Designing a minibinder for NADH-quinone oxidoreductase subunit F

The surface this binder covers is mostly helical, a patch of hydrocarbon side chains and a tyrosine mixed with polar and charged groups. It belongs to NADH-quinone oxidoreductase subunit F from Candidatus Hakubella thermalkaliphila.

Target sequence, possibly one domain of the protein: MESIKEAENKTCQVQKSLEFFSHFLQDKMCGKCLPCMYGTEQIIEILQKLIQGEGEENDTHLLRLISSGLEETVRCKHGRDAAAVLTSSLLFEEQYQEHWEEKRCSSRVSFQ

Starting binder, 90 residues: NPKESNMKYARQWLKMQLKAVLEHDEEGVSPELAREMREALEGGRIDRLSDEEFKEYADRFIERLEKTDFSDDMAGMRKFFVITMDYVLN

In silico complex, binder last:
Amino acid sequence: MESIKEAENKTCQVQKSLEFFSHFLQDKMCGKCLPCMYGTEQIIEILQKLIQGEGEENDTHLLRLISSGLEETVRCKHGRDAAAVLTSSLLFEEQYQEHWEEKRCSSRVSFQ
Amino acid sequence: NPKESNMKYARQWLKMQLKAVLEHDEEGVSPELAREMREALEGGRIDRLSDEEFKEYADRFIERLEKTDFSDDMAGMRKFFVITMDYVLN
């Protein structure tokens, strides 16, 4: 049901990332890259906190840390591409900050 | 040399890694190490350490993980932990 096209139509970058990593985790055939699996689960957990209004300032630092760690440790292009998606999403700093600081979503997707 | 904000999220990062090992690969560590990891998570202990005590604790934890004989695929996990902890500590 969920598609790449559907995820790309989301305007909130936090929600868009959550949908991407949720599909990324679900679509893994074998899970042979453990840093990728654990890192993805941790990314999903943090993004869910942000969307649920339980986010903290440190959460964006943790997301950047995970993305950097994955880029340096995963051996397959698959996981490195996923890390790049998160890095690109984190460039939308105001969207992430409003989720943890103000519990607000300018795109009106979260907190509805 | 670490920034104060770095040490705050470094503590959170270590706690996340301890929880991940206990939840997903507890059999991969000795029962004694697993107990020590659970005790470290209790009662805010990691948060009460000074920055220097925390760095020493994190370094010991990484060394113990590096000596632990996980599954064949755990080499990537050890590298992930070492690199990310080094980044937050330095």
């Amino acid at each position: 049901m969920e598609s790449i096209k559907e995820a790309e139509n989301k305007t909130c970058q936090v929600q868009k990332s959550l949908e991407f990593f949720s599909h990324f985790l679900q679509d893994k055939m074998c899970g042979k890259c453990l840093p990728c699996m654990y890192g993805t689960e941790q990314i999903i957990e943090i993004l869910q906190k942000l969307i649920q209004g339980e986010g903290e300032e440190n959460d964006t630092h943790l997301l950047r840390l995970i993305s950097s760690g994955l880029e340096e440790t995963v051996r397959c292009k698959h996981g490195r591409d996923a890390a790049a998606v998160l890095t690109s999403s984190l460039l939308f700093e105001e969207q992430y900050q409003e989720h943890w600081e103000e519990k607000r979503c300018s795109s009106r997707v979260s907190f509805q | 040399n670490p920034k104060e904000s770095n040490m705050k999220y470094a503590r959170q990062w270590l706690k996340m890694q301890l929880k991940a090992v206990l939840e997903h690969d507890e059999e991969g560590v000795s029962p004694e190490l697993a107990r020590e990891m659970r005790e470290a998570l209790e009662g805010g202990r990691i948060d009460r350490l000074s920055d220097e005590e925390f760095k020493e604790y994190a370094d010991r934890f990484i060394e113990r993980l590096e000596k632990t004989d996980f599954s064949d695929d755990m080499a990537g996990m050890r590298k992930f932990f070492v690199i990310t902890m080094d980044y937050v500590l330095n």

The binder meets the target with its first and fourth helices. All substitutions are in the binder, and each candidate is made from and compared with the parent sequence, the best design up to that point. Every structure and outcome here is computed from a model of the interface, and none is measured.

Candidate 1. Q: In the binder's first helix, W13 lies against target Q42, L62, L65 and I66; in its fourth, G76 grazes target P35 and T73. What follows from W to L at position 13 and G to Q at position 76? A: The candidate ranks far higher and becomes the parent sequence. Q76 rests on target P35 and R75 and hydrogen bonds to the backbone of target T73. L13 only brushes target Q42, but the binder shifts, bringing its Y9 to target Q42 and I66. Both the longer reach at 76 and the reseating may help.

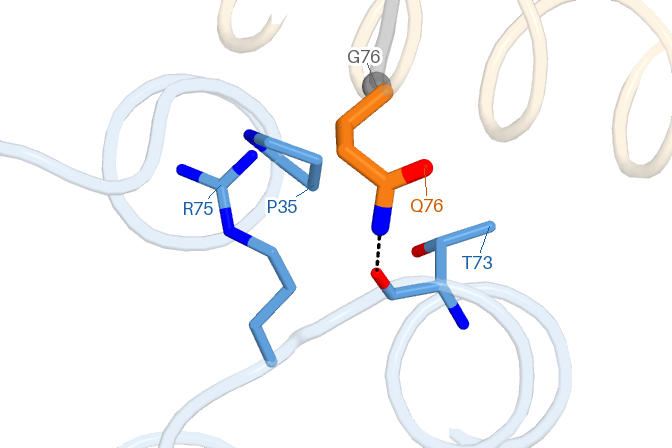
G to Q at position 76 beside target P35, T73 and R75, with the old side chain gray, the new one orange and target residues blue. Throughout, dashed lines are the polar contacts of just the one model drawn; the description keeps to bonds found in a majority of the models.

Candidate 2. Q: Binder Y9 now hydrogen bonds to target Q42 and also touches L62 and I66, while its neighbor A10 has no steady contact. How do Y to M at position 9 and A to G at position 10 fare? A: They give a better predicted binder, and both are kept. M9 settles on target H61 and L62, G10 stays out of contact, and binder K8 gains a salt bridge to target E56. Flexible methionine may fit here more easily than a rigid ring, although binder S5 and N6 lose hydrogen bonds.

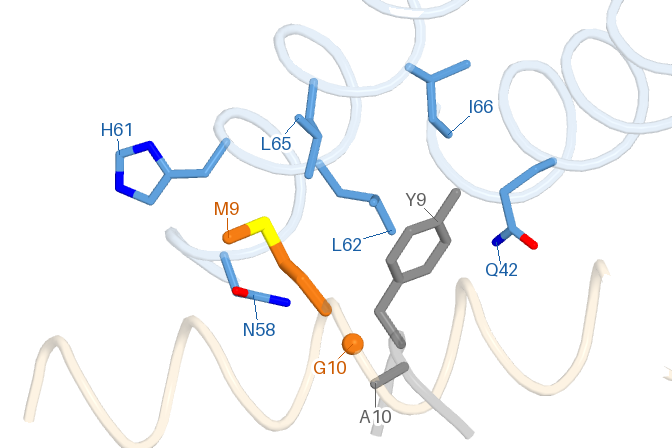
Y to M at position 9 and A to G at position 10, with target Q42, H61 and L62.

Candidate 3. Q: On the fourth helix, binder M77 covers target L34, P35 and Y38, and binder Y87 touches target L65. What about M to W at position 77 with Y to I at position 87? A: This candidate is more likely to bind, by the model, and is the new parent sequence. W77 lies on target L34 and Y38, I87 retains target L65, and binder M16 gains contacts with target Q42 and I46. A broad ring plausibly suits that leucine and tyrosine surface, but the credit cannot be divided.

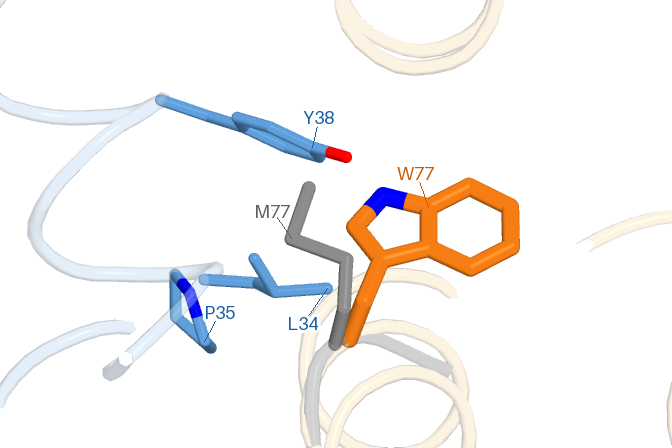
M to W at position 77, with target L34, P35 and Y38.

Candidate 4. Q: Binder Q12 leans on target L62, and binder Q17 hydrogen bonds to target Q42. Suppose both turn hydrophobic, Q to I at position 12 and Q to L at position 17? A: The ranking falls far, and the parent sequence stays. I12 touches target Q42 and L62, but L17 finds no steady partner, and binder M16 and V21 lose contacts. Leucine's side chain cannot hydrogen bond, which may loosen the first helix.

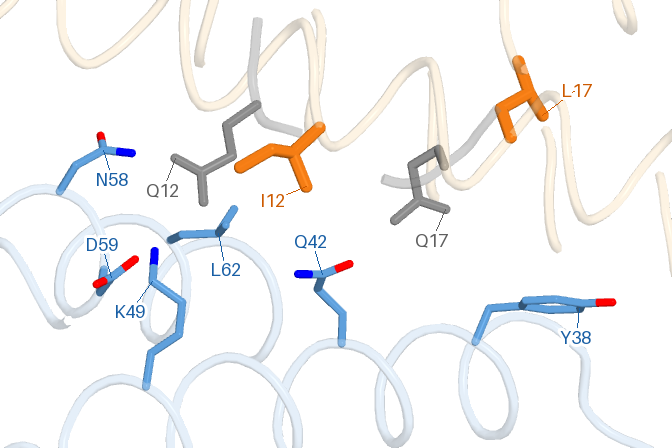
Q to I at position 12 and Q to L at position 17, with target Q42 and L62.

Candidate 5. Q: Binder S5 skims target N58 and H61, and binder V88 sits on target L65. What comes of S to P at position 5 and V to I at position 88? A: The candidate ranks about level, so neither is kept. P5 has no steady contact, and I88 still meets target L65. A marginal contact seems dispensable, and an extra carbon finds no new partner.

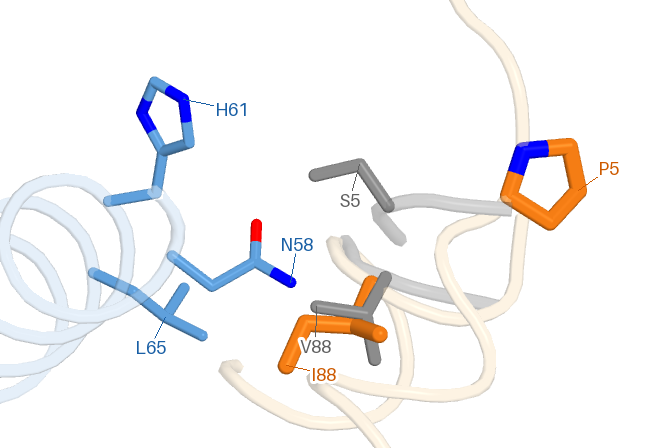
V to I at position 88 and S to P at position 5, with target N58, H61 and L65.

Candidate 6. Q: Binder D25, in a loop, touches target L34 and hydrogen bonds to Y38. Binder F80 nestles among target P35, I66, G69, L70 and T73. What happens with D to V at position 25 and F to V at position 80? A: The result is a far poorer predicted binder and is dropped. The model cannot place it reliably. Valine is probably too short for the hollow the ring fills, though the loop's hydrogen-bonding group is gone too.

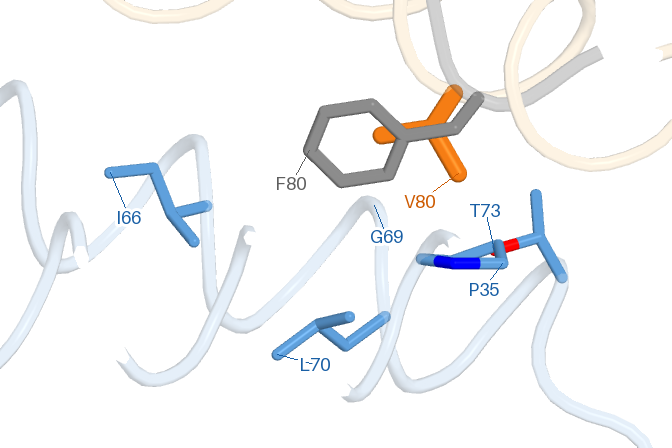
F to V at position 80, with target P35, I66, G69, L70 and T73.

Candidate 7. Q: Binder M74 touches target L34. Binder Q76 meets target C33 and P35 and hydrogen bonds to target R75 and the T73 backbone. How about M to F at position 74 and Q to I at position 76? A: The pair ranks lower and is set aside. F74 keeps target L34, and I76 rests on target P35, T73 and R75 without either hydrogen bond. This target loop seems to prefer a polar partner, though F74 may share the blame.

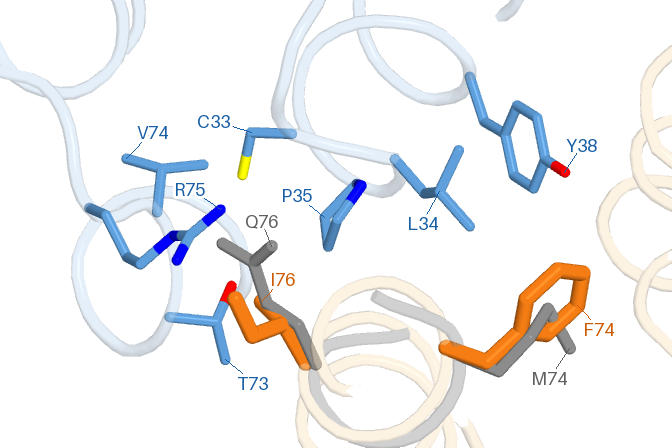
Q to I at position 76 and M to F at position 74, with target L34, P35, T73 and R75.

Candidate 8. Q: Binder A20 sits against target Y38, while binder D73 touches target L34 and forms a salt bridge with R75. Where do A to S at position 20 and D to T at position 73 lead? A: Predicted binding hardly changes, and the parent sequence stands. S20 adds a hydrogen bond to target Q42, and the new threonine keeps target L34. Binder D72 takes over the salt bridge, perhaps offsetting its loss.

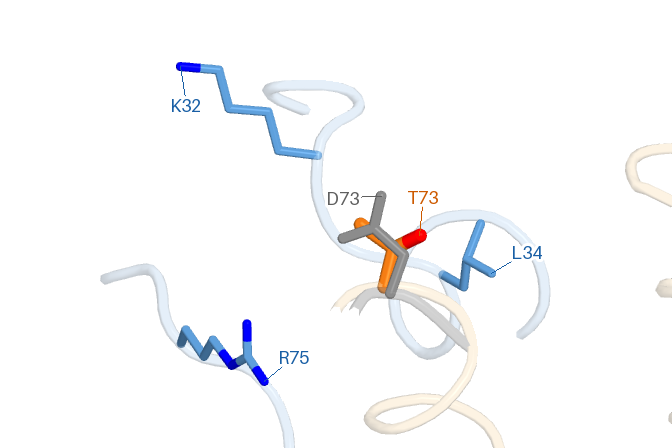
D to T at position 73, with target K32, L34 and R75.

Candidate 9. Q: Binder Q12 rests on target L62, and binder D72 barely reaches target R75. What is the effect of Q to N at position 12 with D to F at position 72? A: By the model, the candidate is far less likely to bind, and it is discarded. No trustworthy arrangement emerges. Asparagine may fall short of the leucine, or removing an acid near the arginine may matter; the parent's contacts hardly explain so large a drop.

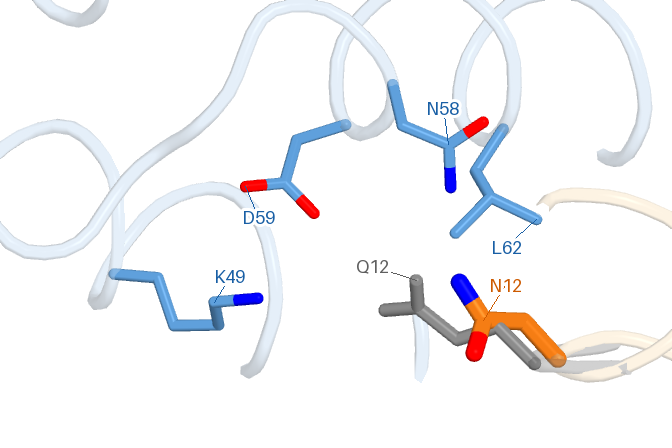
Q to N at position 12, laid onto the parent's pose, with target K49, N58, D59 and L62.

Candidate 10. Q: Binder F80 occupies the hollow by target G69 and L70, and binder I87 touches target L65. What do F to R at position 80 and I to V at position 87 do? A: They rank far lower, with no dependable placement, and are dropped. Burying a charge in a mostly nonpolar hollow is the likelier cost, although valine also offers the leucine less surface.

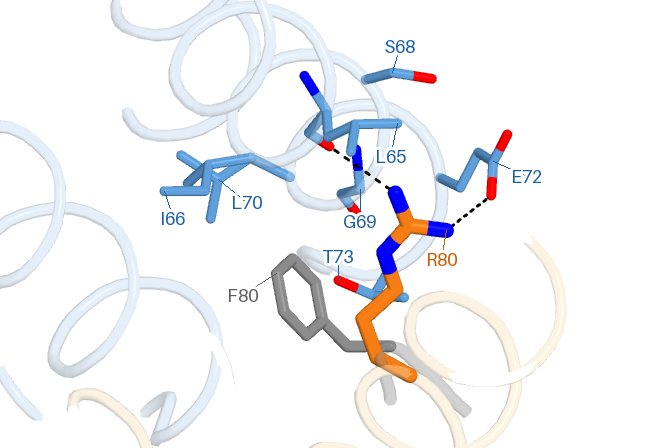
F to R at position 80, with target I66, G69, L70 and T73.

Candidate 11. Q: Take binder Q17, bonded to target Q42, and again F80 in its hollow. What follows from Q to I at position 17 and F to L at position 80? A: This is a far poorer predicted binder, and the parent sequence remains. Its position on the target is uncertain. Leucine is hydrophobic but lacks a flat ring, and isoleucine lacks an amide, so either could be responsible.

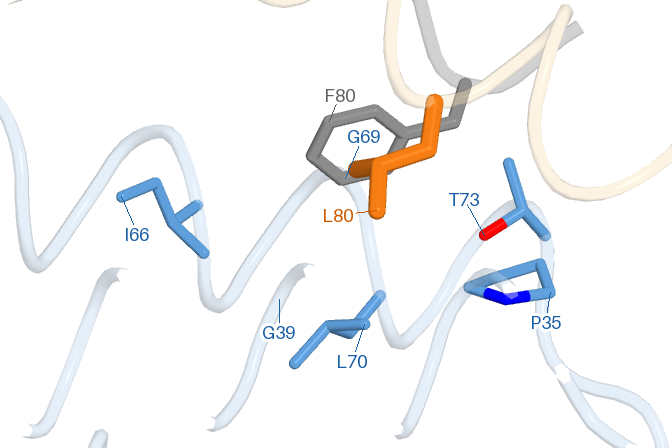
F to L at position 80, with target P35, I66, G69 and L70.

Candidate 12. Q: Binder K79 lies on target T73. What if K to Y at position 79 accompanies Q to L at position 17, where glutamine bonds to target Q42? A: The candidate ranks far lower and is not kept. Y79 still meets target T73, whereas L17 loses hold and binder M16 and V21 shed the same contacts as in candidate 4. The repetition points toward position 17.

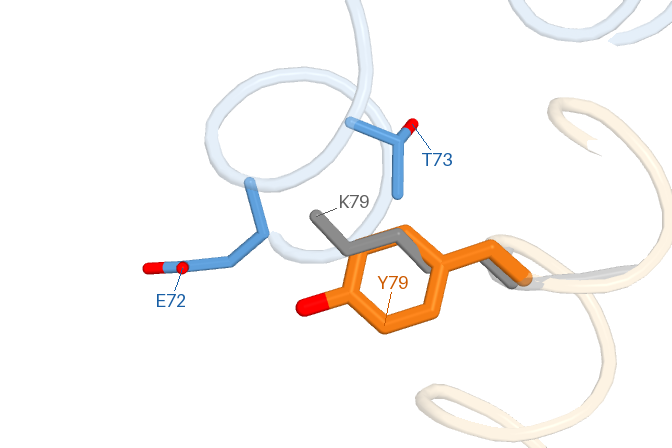
K to Y at position 79, with target E72 and T73.

Candidate 13. Q: Binder D72 grazes target R75, and binder W77 covers target L34 and Y38. How do D to W at position 72 and W to I at position 77 turn out? A: Binding becomes far less likely, by the model, and both are dropped. No reliable complex is predicted. Isoleucine may cover too little of the patch, but, as in candidate 9, a ring also replaces the acid at 72.

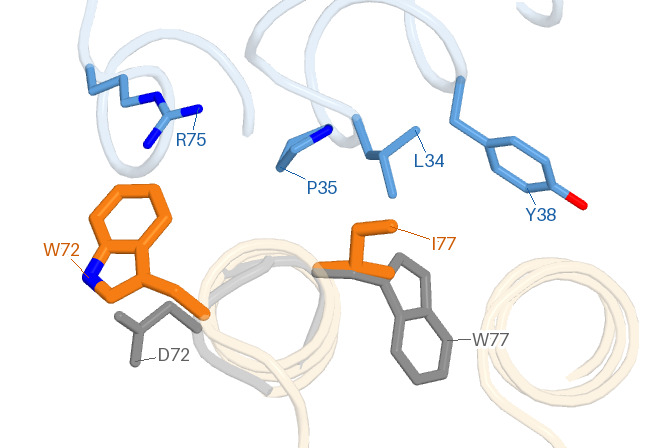
W to I at position 77 and D to W at position 72, with target L34, Y38 and R75.

Candidate 14. Q: Binder S5 skims target N58 and H61, and binder F80 reaches target I66 in the hollow. What about S to A at position 5 and F to W at position 80? A: The ranking is lower, so the parent sequence holds. A5 just brushes target N58. W80 remains in the hollow but trades target I66 for Y38 and G39, and binder M16, V21 and M74 lose contacts. Since position 5 tolerates proline, the larger ring is the probable cause.

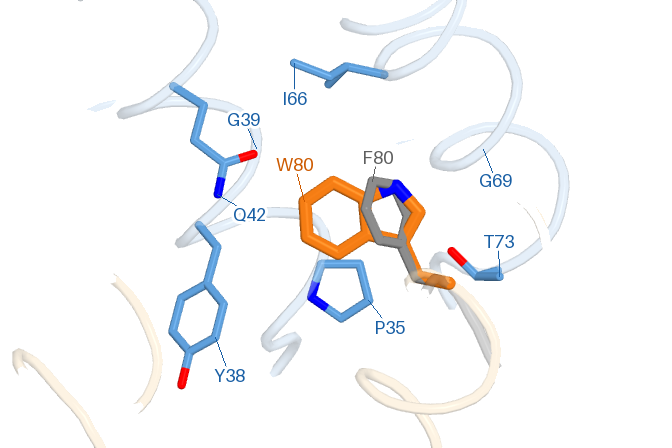
F to W at position 80, with target P35, Y38, G39 and I66.

Candidate 15. Q: Binder Q17 bonds to target Q42, and binder T84 touches target L65. What results from Q to S at position 17 and T to V at position 84? A: A far poorer predicted binder results, and it is set aside. V84 keeps target L65, but S17 has no steady contact, and binder M16 again leaves target I46. Serine is polar yet short, suggesting that position 17 needs reach as well, though V84 may contribute.

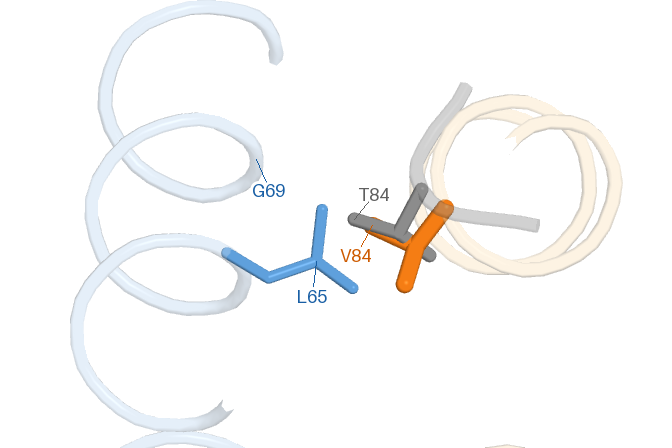
T to V at position 84, with target L65 and G69.

Candidate 16. Q: Binder M9 lies along target H61, L62 and L65, its backbone bonded to N58, and binder D73 pairs with target R75. How do M to L at position 9 and D to I at position 73 compare? A: They rank about the same and are not adopted. L9 keeps the three packing partners without the backbone bond, and I73 touches target L34. Binder D72 again picks up the arginine, so either acid may serve.

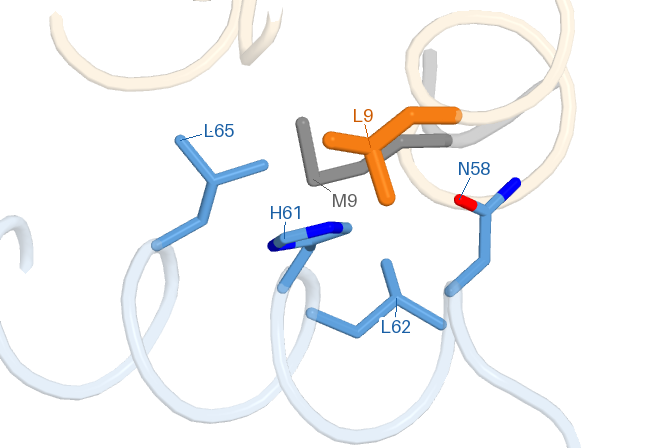
M to L at position 9, with target N58, H61, L62 and L65.

Candidate 17. Q: Binder D73 touches target L34 besides pairing with R75, and binder T84 meets target L65. What happens with D to G at position 73 and T to A at position 84? A: The candidate falls far below the parent sequence, which stays. G73 only grazes target L34 and P35, and no replacement salt bridge appears. A84 keeps target L65, while binder M9 loses it. Glycine may sacrifice both packing and helix stability, though alanine's share is unknown.

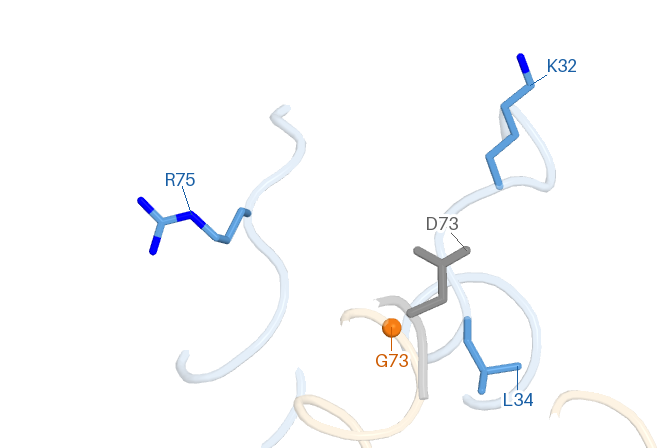
D to G at position 73, with target K32, L34 and R75.

Candidate 18. Q: Binder K8 forms a salt bridge with target E56 and touches N58; binder M16 lies on target Q42 and I46. What of K to Q at position 8 and M to R at position 16? A: The model finds binding about equally likely, and the parent sequence is retained. Q8 loses the salt bridge. R16 keeps target I46 and gains a bridge to E45, but sits near the target's positive K49. Gains and losses may cancel.

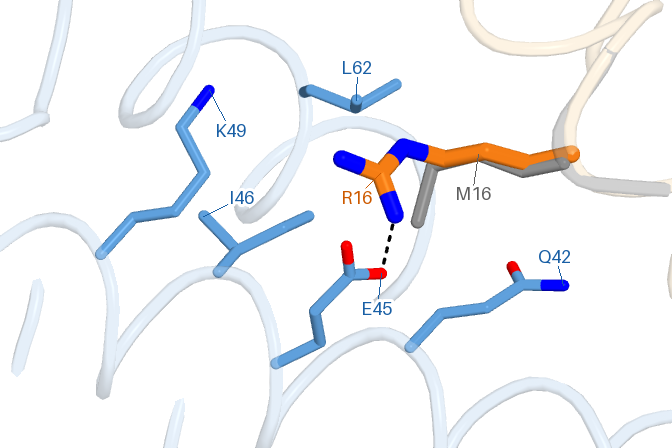
M to R at position 16, with target E45, I46 and K49.

Candidate 19. Q: Binder D72 lies at the fringe of target R75, and binder W77 spans target L34 and Y38. What do D to Y at position 72 and W to Y at position 77 bring? A: They rank far lower and are dropped. Y72 still only grazes the arginine. Y77 keeps both partners and hydrogen bonds to target Q42, while binder Q17 and M16 lose their bonds to it. Competition for that glutamine is plausible, but so is a cost from losing the acid.

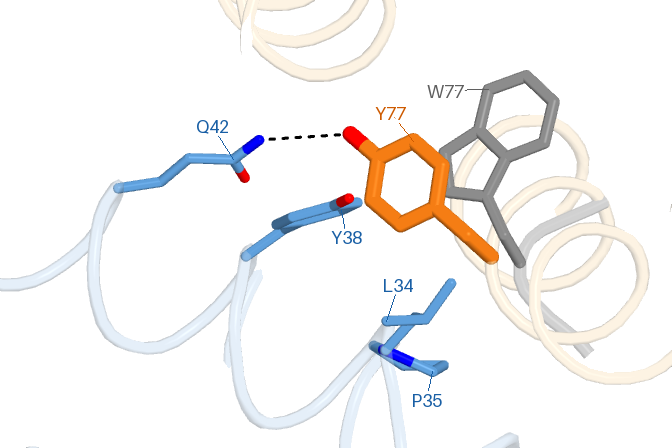
W to Y at position 77, with target L34, Y38 and Q42.

The best design is candidate 3, a far better predicted binder than the start, with a confidently modelled interface. It carries M9, G10, L13, Q76, W77 and I87.

Final sequence: NPKESNMKMGRQLLKMQLKAVLEHDEEGVSPELAREMREALEGGRIDRLSDEEFKEYADRFIERLEKTDFSDDMAQWRKFFVITMDIVLN

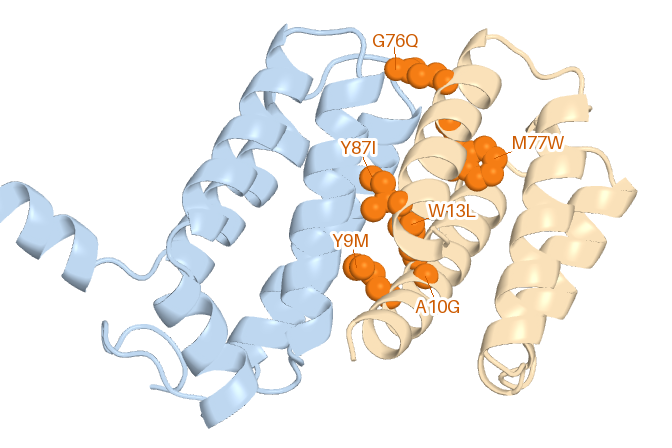
The final complex, target pale blue and binder pale orange, with side chains that differ from the start as orange spheres.

What does this target want? Because substitutions come in pairs, the answer is an inference. The predictions favor phenylalanine at binder position 80, in the hollow lined by target P35, I66, G69, L70 and T73, and tryptophan at 77, over target L34 and Y38. They favor glutamine at 17 and 76, long enough and polar enough to hydrogen bond to target Q42 and to the target's T73 to R75 loop. Around target L62 and L65, they favor aliphatic side chains at binder positions 9, 13, 87 and 88, alongside Q12 and T84. Near target R75, they favor keeping an acid, with D72 apparently able to stand in for D73.

Binder positions 5, 8, 16 and 20 appear to allow some freedom. The predictions argue against smaller, charged or bulkier residues at 80, hydrophobic or short ones at 17, isoleucine at 76, glycine at 73, and aromatic rings at 72, although the last always accompany another suspect change.